Designing an antibody Fv against a TfoX/Sxy family protein

How can an antibody grip a surface where greasy side chains lie among charged ones? This largely helical site, on a TfoX/Sxy family protein from Alphaproteobacteria, mixes methionine, proline and leucine with arginine and aspartate. A binder must cover the nonpolar patches without stranding the charges. All structures and outcomes here are computed, not measured, and may be mistaken.

Target: MASPLSEDLAERIRAVLAGTGSLREVRMFGGLCFMLNGNMVAGTSKRGFLVRVGKDQHARALMRPDARSMEMSGRPMQGYVLVDPPPRDEQTLRDWLDLAVAFVKTLPPKPARSMQRRTL

Starting design: VH: QVQLVQSGAEVKKPGSSVKVSCKASGGSSRMYIVSWVRQAPGQGLEWMGRIIPRKGITNYAQKFQGRVTITADESTSTAYMELSSLRSEDTAVYYCASGVNIKVLSPLYLAIWGQGTMVTVSS VL: DIQMTQSPSSLSASVGDRVTITCRASQGVDKWLAWYQQKPGKAPKLLIYDASKLQTGVPSRFSGSGSGTDFTFTISSLQPEDIATYYCQQQDPDSGTFGGGTKVEIK

Predicted starting complex, target first:
């Protein structure tokens, strides 16, 4: 499992997302990912708090000094933002998660066995 | 309780430059997105540009591109705006302004303003 | 840069009147729009963010609506202390353009 700080963040995310649709936790990308109806919504990693804001909100999210693009194999993943350091206050964490949930709810549900989205 | 305190009024000759400072003090908020807005006498607000010091990003209004330079020193919590090749129409009050984290996508709204710095350009 | 067209440039109204000010963006800005109040000799004050959300401490007679390109600011019942100039501002990632302002006076 991850460090105590990463486990603490995962618990905070879990608490905010409680009661939000069909939620699953999946170990991937060297961290813990939270899936809503088969679509990634948020996650923990050693580099920070991962949140899926969607392509249309990506550039605006990056205006925040604590936000950067998530990269996979050195390539930016549009619509995925790493927040580092993770929010210390619970309202900021909730605001990120509410944004991500609202976006992910616009996506079609995915089968439990997911495919690599970045290869599309 | 964050306050933005600007440098004092200046009188400048045409063709010279002016550099206005904006220091954040008080509170625990960091000055990490700073905008500059000016207002000529009797005129509206005019956005000049902004800086995100931690990312090394600046954005300038097209009108000021090439004449304005916005910088920041995070160690002193101070931002600077320098306007070169001054003309009489650059006579204005110059404001710095900063956002607070109202919402995660809203850090750009100007919730905290400096007191303004009068810059007069005359022969 | 995105252009912001604000109307009217000035208006006079009586205490208690409903006042409406509009802004139009030259291209879509989603809901990323703010409204500011500026009284003579003072720095502007943020009233409304995200097109419709009231900043803390702002009286409820102020409201905003709209998204995309067309935005409206309303004072439901004009008060004497509302004499000011009002500005919209768009919040594109590359710029932060203000509207031309609307001077509000009491008849």
């Amino acid at each position: 499992m991850a460090s105590p700080l990463s486990e603490d963040l995962a618990e905070r995310i879990r608490a905010v997302l409680a009661g939000t649709g069909s939620l699953r936790e999946v170990r991937m990308f060297g961290g813990l990912c939270f899936m809503l109806n088969g679509n990634m919504v948020a996650g923990t990693s050693k580099r920070g708090f991962l949140v899926r804001v969607g392509k249309d909100q990506h550039a605006r999210a990056l205006m925040r000094p604590d936000a950067r693009s998530m990269e996979m194999s050195g390539r930016p993943m549009q619509g995925y933002v790493l927040v580092d350091p993770p929010p210390r206050d619970e309202q900021t964490l909730r605001d990120w998660l509410d944004l991500a949930v609202a976006f992910v709810k616009t996506l079609p549900p995915k089968p439990a066995r997911s495919m690599q989205r970045r290869t599309l | 309780q964050v306050q933005l305190v600007q440098s004092g009024a200046e009188v400048k000759k045409p063709g010279s430059s002016v550099k206005v400072s904006c220091k954040a003090s008080g509170g625990s908020s960091r000055m990490y997105i700073v905008s500059w807005v000016r207002q000529a006498p009797g005129q509206g607000l005019e956005w000049m540009g902004r800086i995100i010091p931690r990312k090394g990003i600046t954005n300038y209004a097209q009108k000021f591109q090439g004449r304005v330079t916005i910088t920041a020193d995070e160690s002193t919590s101070t931002a600077y705006m320098e306007l070169s090749s001054l003309r009489s129409e650059d006579t204005a009050v110059y404001y710095c302004a900063s956002g607070v984290n109202i919402k995660v996508l809203s850090p750009l709204y100007l919730a905290i303003w400096g007191q303004g710095t009068m810059v007069t350009v005359s022969s | 840069d995105i252009q912001m067209t604000q109307s009217p440039s000035s208006l006079s109204a009586s205490v208690g009147d409903r006042v409406t000010i509009t802004c139009r963006a030259s291209q879509g800005v989603d809901k990323w729009l703010a409204w500011y109040q500026q009284k003579p000799g003072k720095a502007p004050k943020l009233l409304i963010y995200d097109a419709s959300k009231l900043q803390t401490g702002v009286p409820s007679r102020f409201s905003g609506s709209g998204s995309g390109t067309d935005f409206t600011f309303t004072i439901s019942s004009l008060q004497p202390e509302d004499i000011a100039t009002y500005y919209c501002q768009q919040q594109d990632p590359d710029s932060g353009t203000f509207g031309g302002g609307t001077k509000v006076e009491i008849k």

Numbering runs sequentially along each chain. Each trial mutates the incumbent, the best design so far.

1. Problem: Light-chain P93, in CDR-L3, rests against target A59, R60 and M63. What does P93->V do? Solution: Predicted binding is improved, and the mutation is kept. Valine touches the same residues, so the contacts leave the gain unexplained, though its branched side chain may fit the patch more snugly.

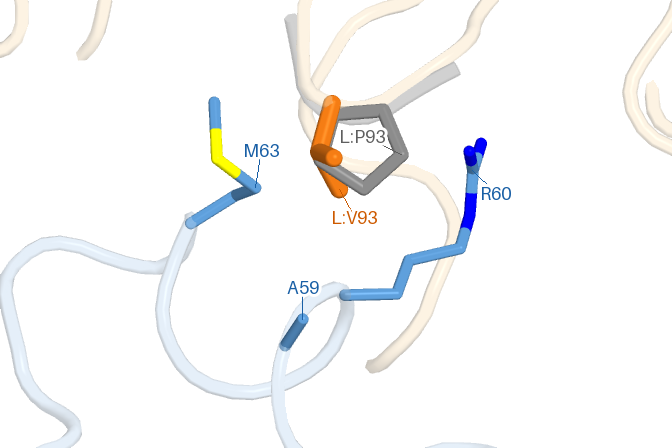
Light-chain P93->V beside target A59, R60 and M63, with the old side chain gray, the new one orange and the target blue. The close-ups each come from a single predicted structure, whose polar contacts are dashed; the discussion ignores those that don't recur across predictions.

2. Problem: In CDR-H3, heavy-chain N101 hydrogen-bonds to target R64. Heavy-chain L105 lies against target Q57, R60, A61 and L99, and its backbone bonds to R60. How does N101->L + L105->H fare? Solution: The modelled interaction gets much weaker. L101 merely rests on R64, H105 retains only L99, and heavy-chain K103 loses its salt bridge to target D95. Either the missing amide or the poorer packing could be responsible.

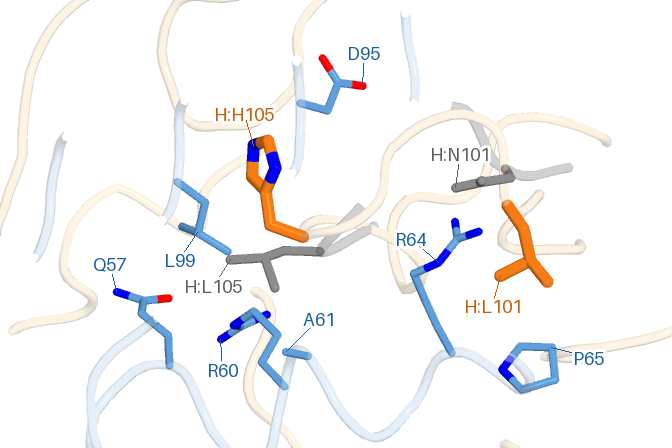
Heavy-chain N101->L + L105->H with target residues including R60, R64 and L99.

3. Problem: Heavy-chain Y32, in CDR-H1, touches target P65, while light-chain K53 has no steady contact. What follows from Y32->L + K53->S? Solution: The design is more likely to bind, by the model, and both mutations carry forward. L32 only grazes P65 and S53 stays clear, but heavy-chain M31 now meets target P65 and D66, and heavy-chain I57 reaches target M63. Removing the ring may let neighbors settle closer, although neither mutation is tested alone.

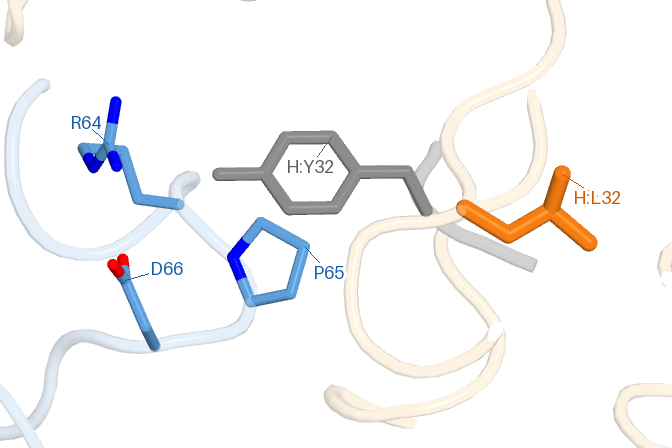
Heavy-chain Y32->L near target R64, P65 and D66.

4. Problem: Heavy-chain R30 brushes target P65 and P85, and heavy-chain M31 leans on P65 and D66. What about R30->V + M31->H? Solution: Predicted binding is reduced. V30 makes no lasting contact, H31 hardly reaches P65, and heavy-chain V104 loses a backbone hydrogen bond to target R64. Flexible methionine may suit this edge better than a polar ring.

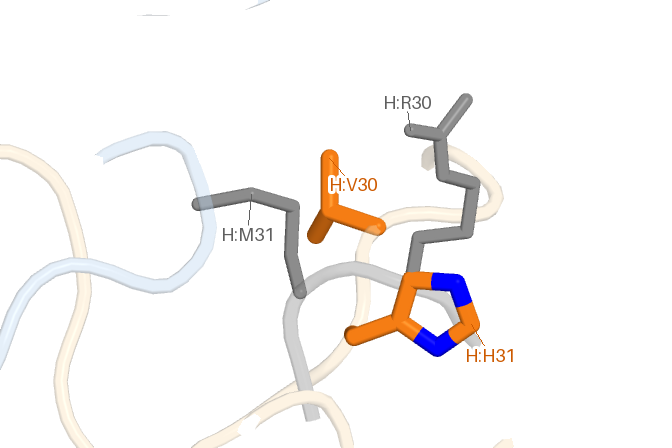
Heavy-chain R30->V + M31->H, with the old binder laid onto the new pose.

5. Problem: Light-chain S95, in CDR-L3, has no steady target contact. Does S95->T matter? Solution: The modelled interaction gets weaker. Threonine also stays off the target. Heavy-chain R54 and K55 gain hydrogen bonds to the target backbone, but the heavy-chain K103 salt bridge and the V104 bond to target R64 disappear. The effect seems indirect, perhaps through loop shape.

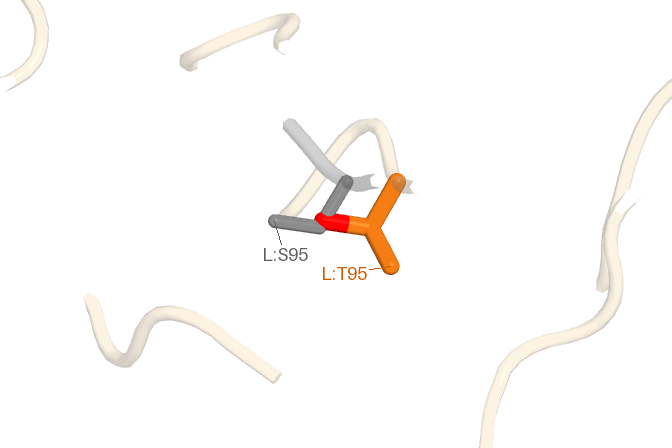
Light-chain S95->T, with no target residue near enough to draw.

6. Problem: In CDR-H2, heavy-chain R50 skims target M63 and heavy-chain R54 lies on target P65. What happens with R50->K + R54->K? Solution: This design is less likely to bind, by the model. K54 still covers P65, but K50 and heavy-chain I57 lose touch with M63. Since charge is preserved, arginine's reach or flat tip may matter at one or both positions.

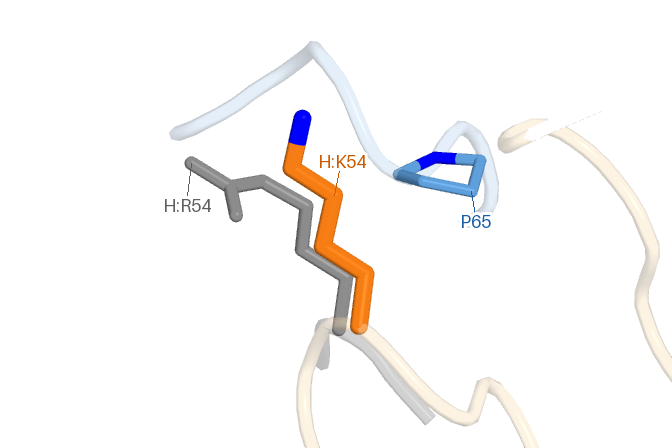
Heavy-chain R54->K beside target P65.

7. Problem: Heavy-chain I57 contacts target M63, which heavy-chain R50 just reaches. What comes of R50->E + I57->V? Solution: Predicted binding is greatly reduced. Neither new residue holds the target, heavy-chain I52 leaves M63, R54 leaves target P65, and the salt bridge to target D95 breaks. Shorter side chains, reversed charge or both may unsettle CDR-H2.

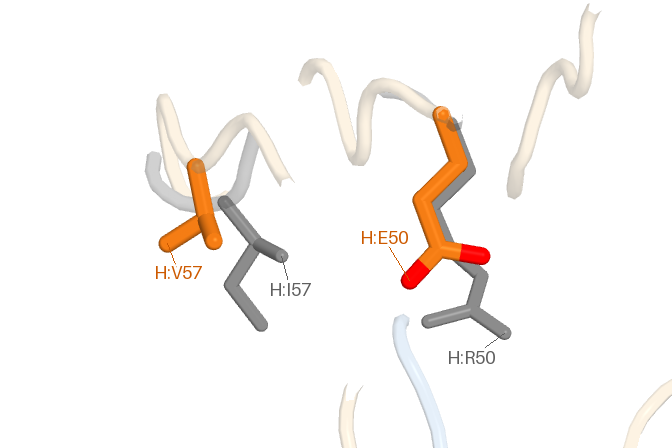
Heavy-chain R50->E + I57->V, with the old binder laid onto the new pose.

8. Problem: Heavy-chain R50 borders target M63, and heavy-chain L105 nestles among target Q57, R60, A61 and L99. What does R50->H + L105->Q bring? Solution: The design is far less likely to bind, by the model. No reliable pose emerges, so its contacts cannot be read. A polar amide in leucine's place is a plausible cost, but H50 may share the blame.

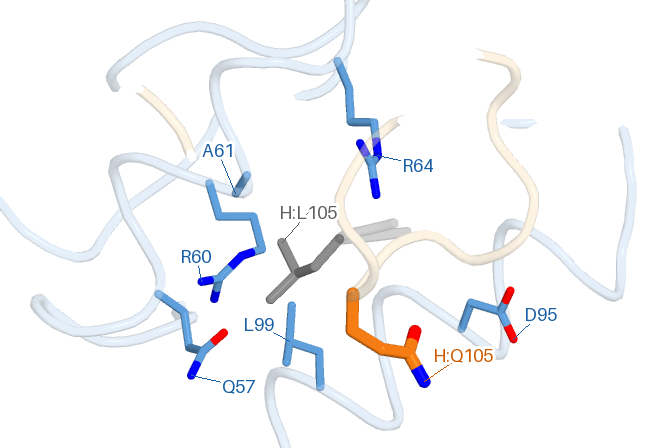
Heavy-chain L105->Q with target residues including R60, A61 and L99.

9. Problem: Light-chain W32, in CDR-L1, lies against target R60. How does W32->E compare? Solution: The modelled interaction gets much weaker. Glutamate touches R60 and forms a salt bridge, yet the backbone bonds from light-chain Q91 to R60 and heavy-chain V104 to target R64 vanish. A broad aromatic face probably positions this arginine better than an opposite charge does.

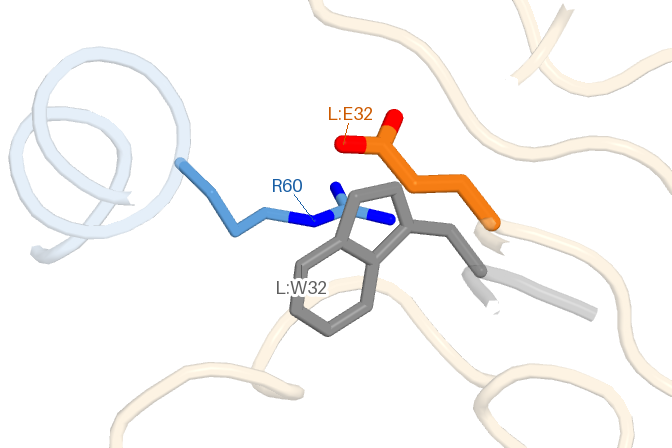
Light-chain W32->E beside target R60.

10. Problem: Heavy-chain L105 fits between target Q57, R60, A61 and L99. What is the effect of L105->Y alone? Solution: Predicted binding is reduced. Tyrosine keeps only L99 and loses the backbone bond to R60. Like the histidine and glutamine results, this suggests a niche suited to a compact aliphatic side chain.

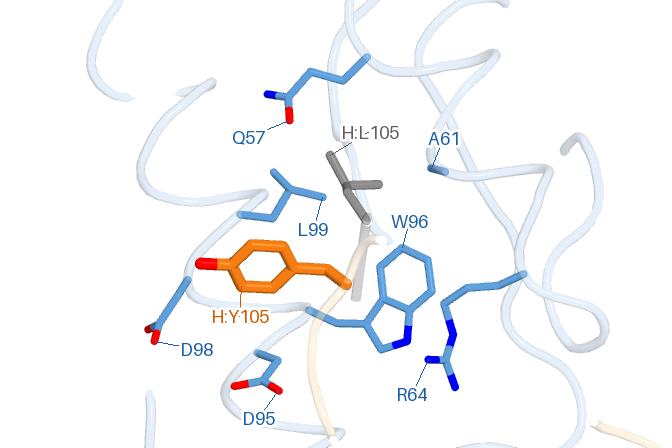
Heavy-chain L105->Y with target residues including Q57, A61, W96 and L99.

11. Problem: Heavy-chain K103 forms a salt bridge with target D95, while light-chain Q55 has no steady contact. Where does K103->R + Q55->L lead? Solution: The modelled interaction gets stronger, and this becomes the incumbent. R103 keeps the bridge and also presses against D95, while heavy-chain V104 trades its backbone bond to target R64 for one to D95. Heavy-chain I57 leaves target M63. Arginine's broader tip may explain the gain, though L55, still off the target, could contribute.

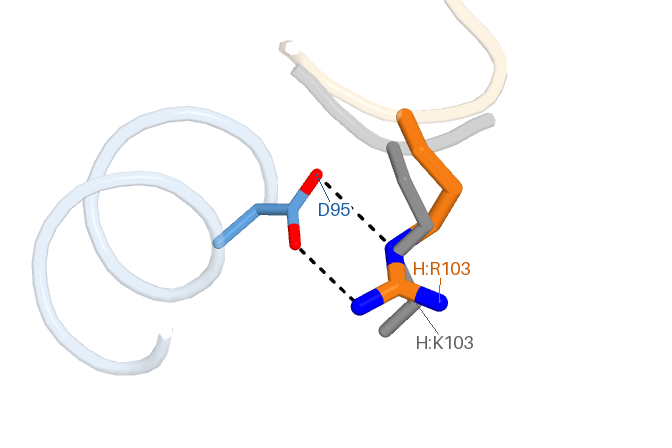
Heavy-chain K103->R beside target D95.

12. Problem: Heavy-chain N101 now hydrogen-bonds to target R64 and T92, and the backbone of light-chain Q91 bonds to target R60. What results from N101->Q + Q91->N? Solution: Predicted binding is sharply reduced. N91 preserves its bond, but Q101 loses both partners, and heavy-chain V104 no longer bonds to target D95. The longer amide may overshoot, though the mutations cannot be separated.

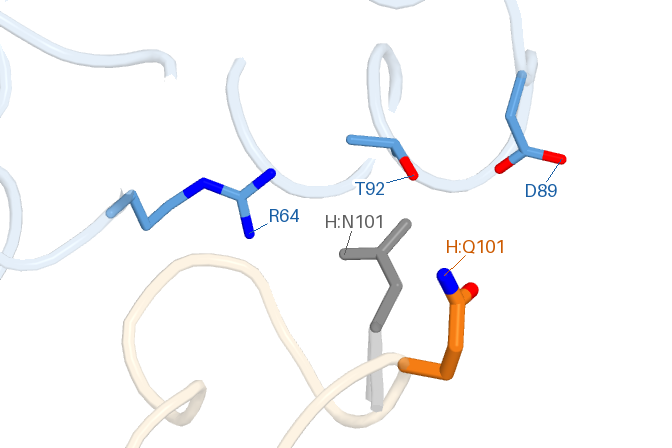
Heavy-chain N101->Q near target R64, D89 and T92.

13. Problem: Heavy-chain N101 links target R64 and T92, while light-chain D92 barely meets target R60. How does N101->Q + D92->E turn out? Solution: The design is much less likely to bind, by the model. E92 gains a salt bridge to R60, and Q101 bonds to R64 but misses T92. Heavy-chain R103 also stops pressing against target D95. Glutamine is common to this trial and the previous one, which makes it the likelier culprit.

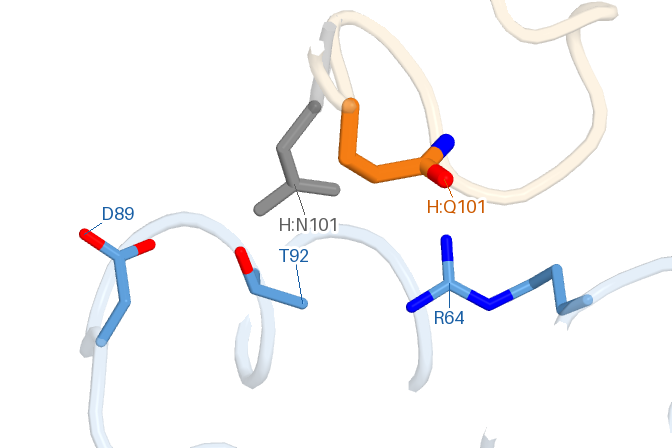
Heavy-chain N101->Q alongside target R64, D89 and T92.

14. Problem: Neither heavy-chain I57 nor light-chain S95 steadily touches the target in the incumbent. What does I57->L + S95->T do? Solution: Predicted binding is essentially unchanged, and the incumbent stays. L57 grazes target M63 and T95 remains clear. Heavy-chain P107 gains M63 as R50 loses it, perhaps an even trade.

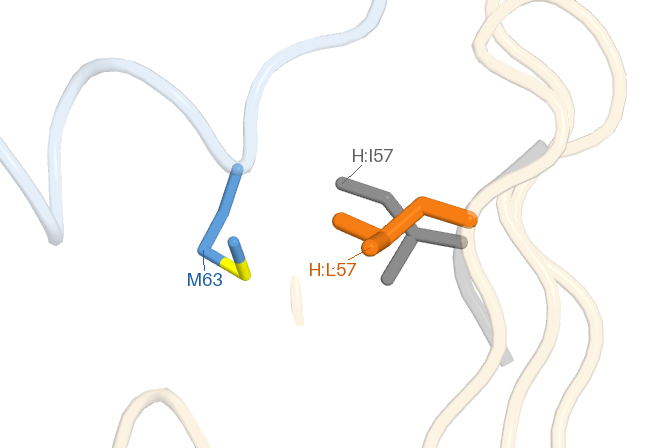
Heavy-chain I57->L near target M63.

The best design comes from trial 11 and carries heavy-chain Y32->L + K103->R and light-chain K53->S + Q55->L + P93->V. Its predicted binding is greatly improved over the start, with a confidently modelled interface.

Final design: VH: QVQLVQSGAEVKKPGSSVKVSCKASGGSSRMLIVSWVRQAPGQGLEWMGRIIPRKGITNYAQKFQGRVTITADESTSTAYMELSSLRSEDTAVYYCASGVNIRVLSPLYLAIWGQGTMVTVSS VL: DIQMTQSPSSLSASVGDRVTITCRASQGVDKWLAWYQQKPGKAPKLLIYDASSLLTGVPSRFSGSGSGTDFTFTISSLQPEDIATYYCQQQDVDSGTFGGGTKVEIK

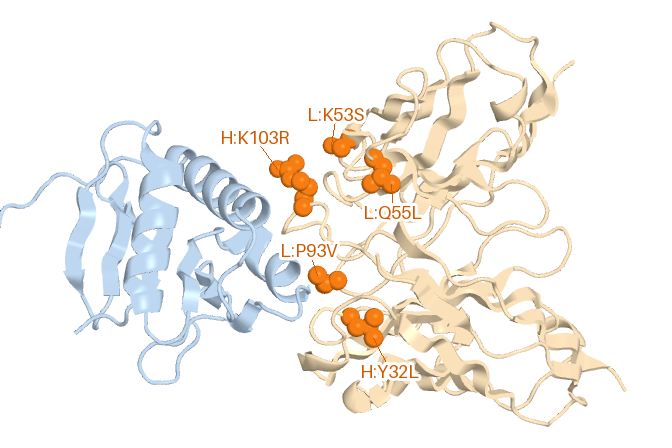
The final complex, with the target pale blue, the binder pale orange and the changed side chains as orange spheres.

What does this target want? The predictions favor a closely fitted CDR-H3. On the heavy chain, that means leucine at 105 between target A61 and L99, a short amide at 101 linking target R64 and T92, and a positive residue at 103, probably best arginine, against target D95. Heavy-chain V104 adds cover over target D95 and W96.

Around this core, the predictions favor aromatic light-chain W32 against target R60 and nonpolar light-chain V93 against target A59 and M63. Heavy-chain R50, I52 and L108 also cover M63, while M31, I33, R54 and K55 surround target P65.

They disfavor rings or polar groups at heavy-chain 105 and, from paired mutations only, replacing heavy-chain N101 or R50. Avoid trading aromatic packing for a salt bridge to target R60, and do not assume that a residue away from the target is free to change.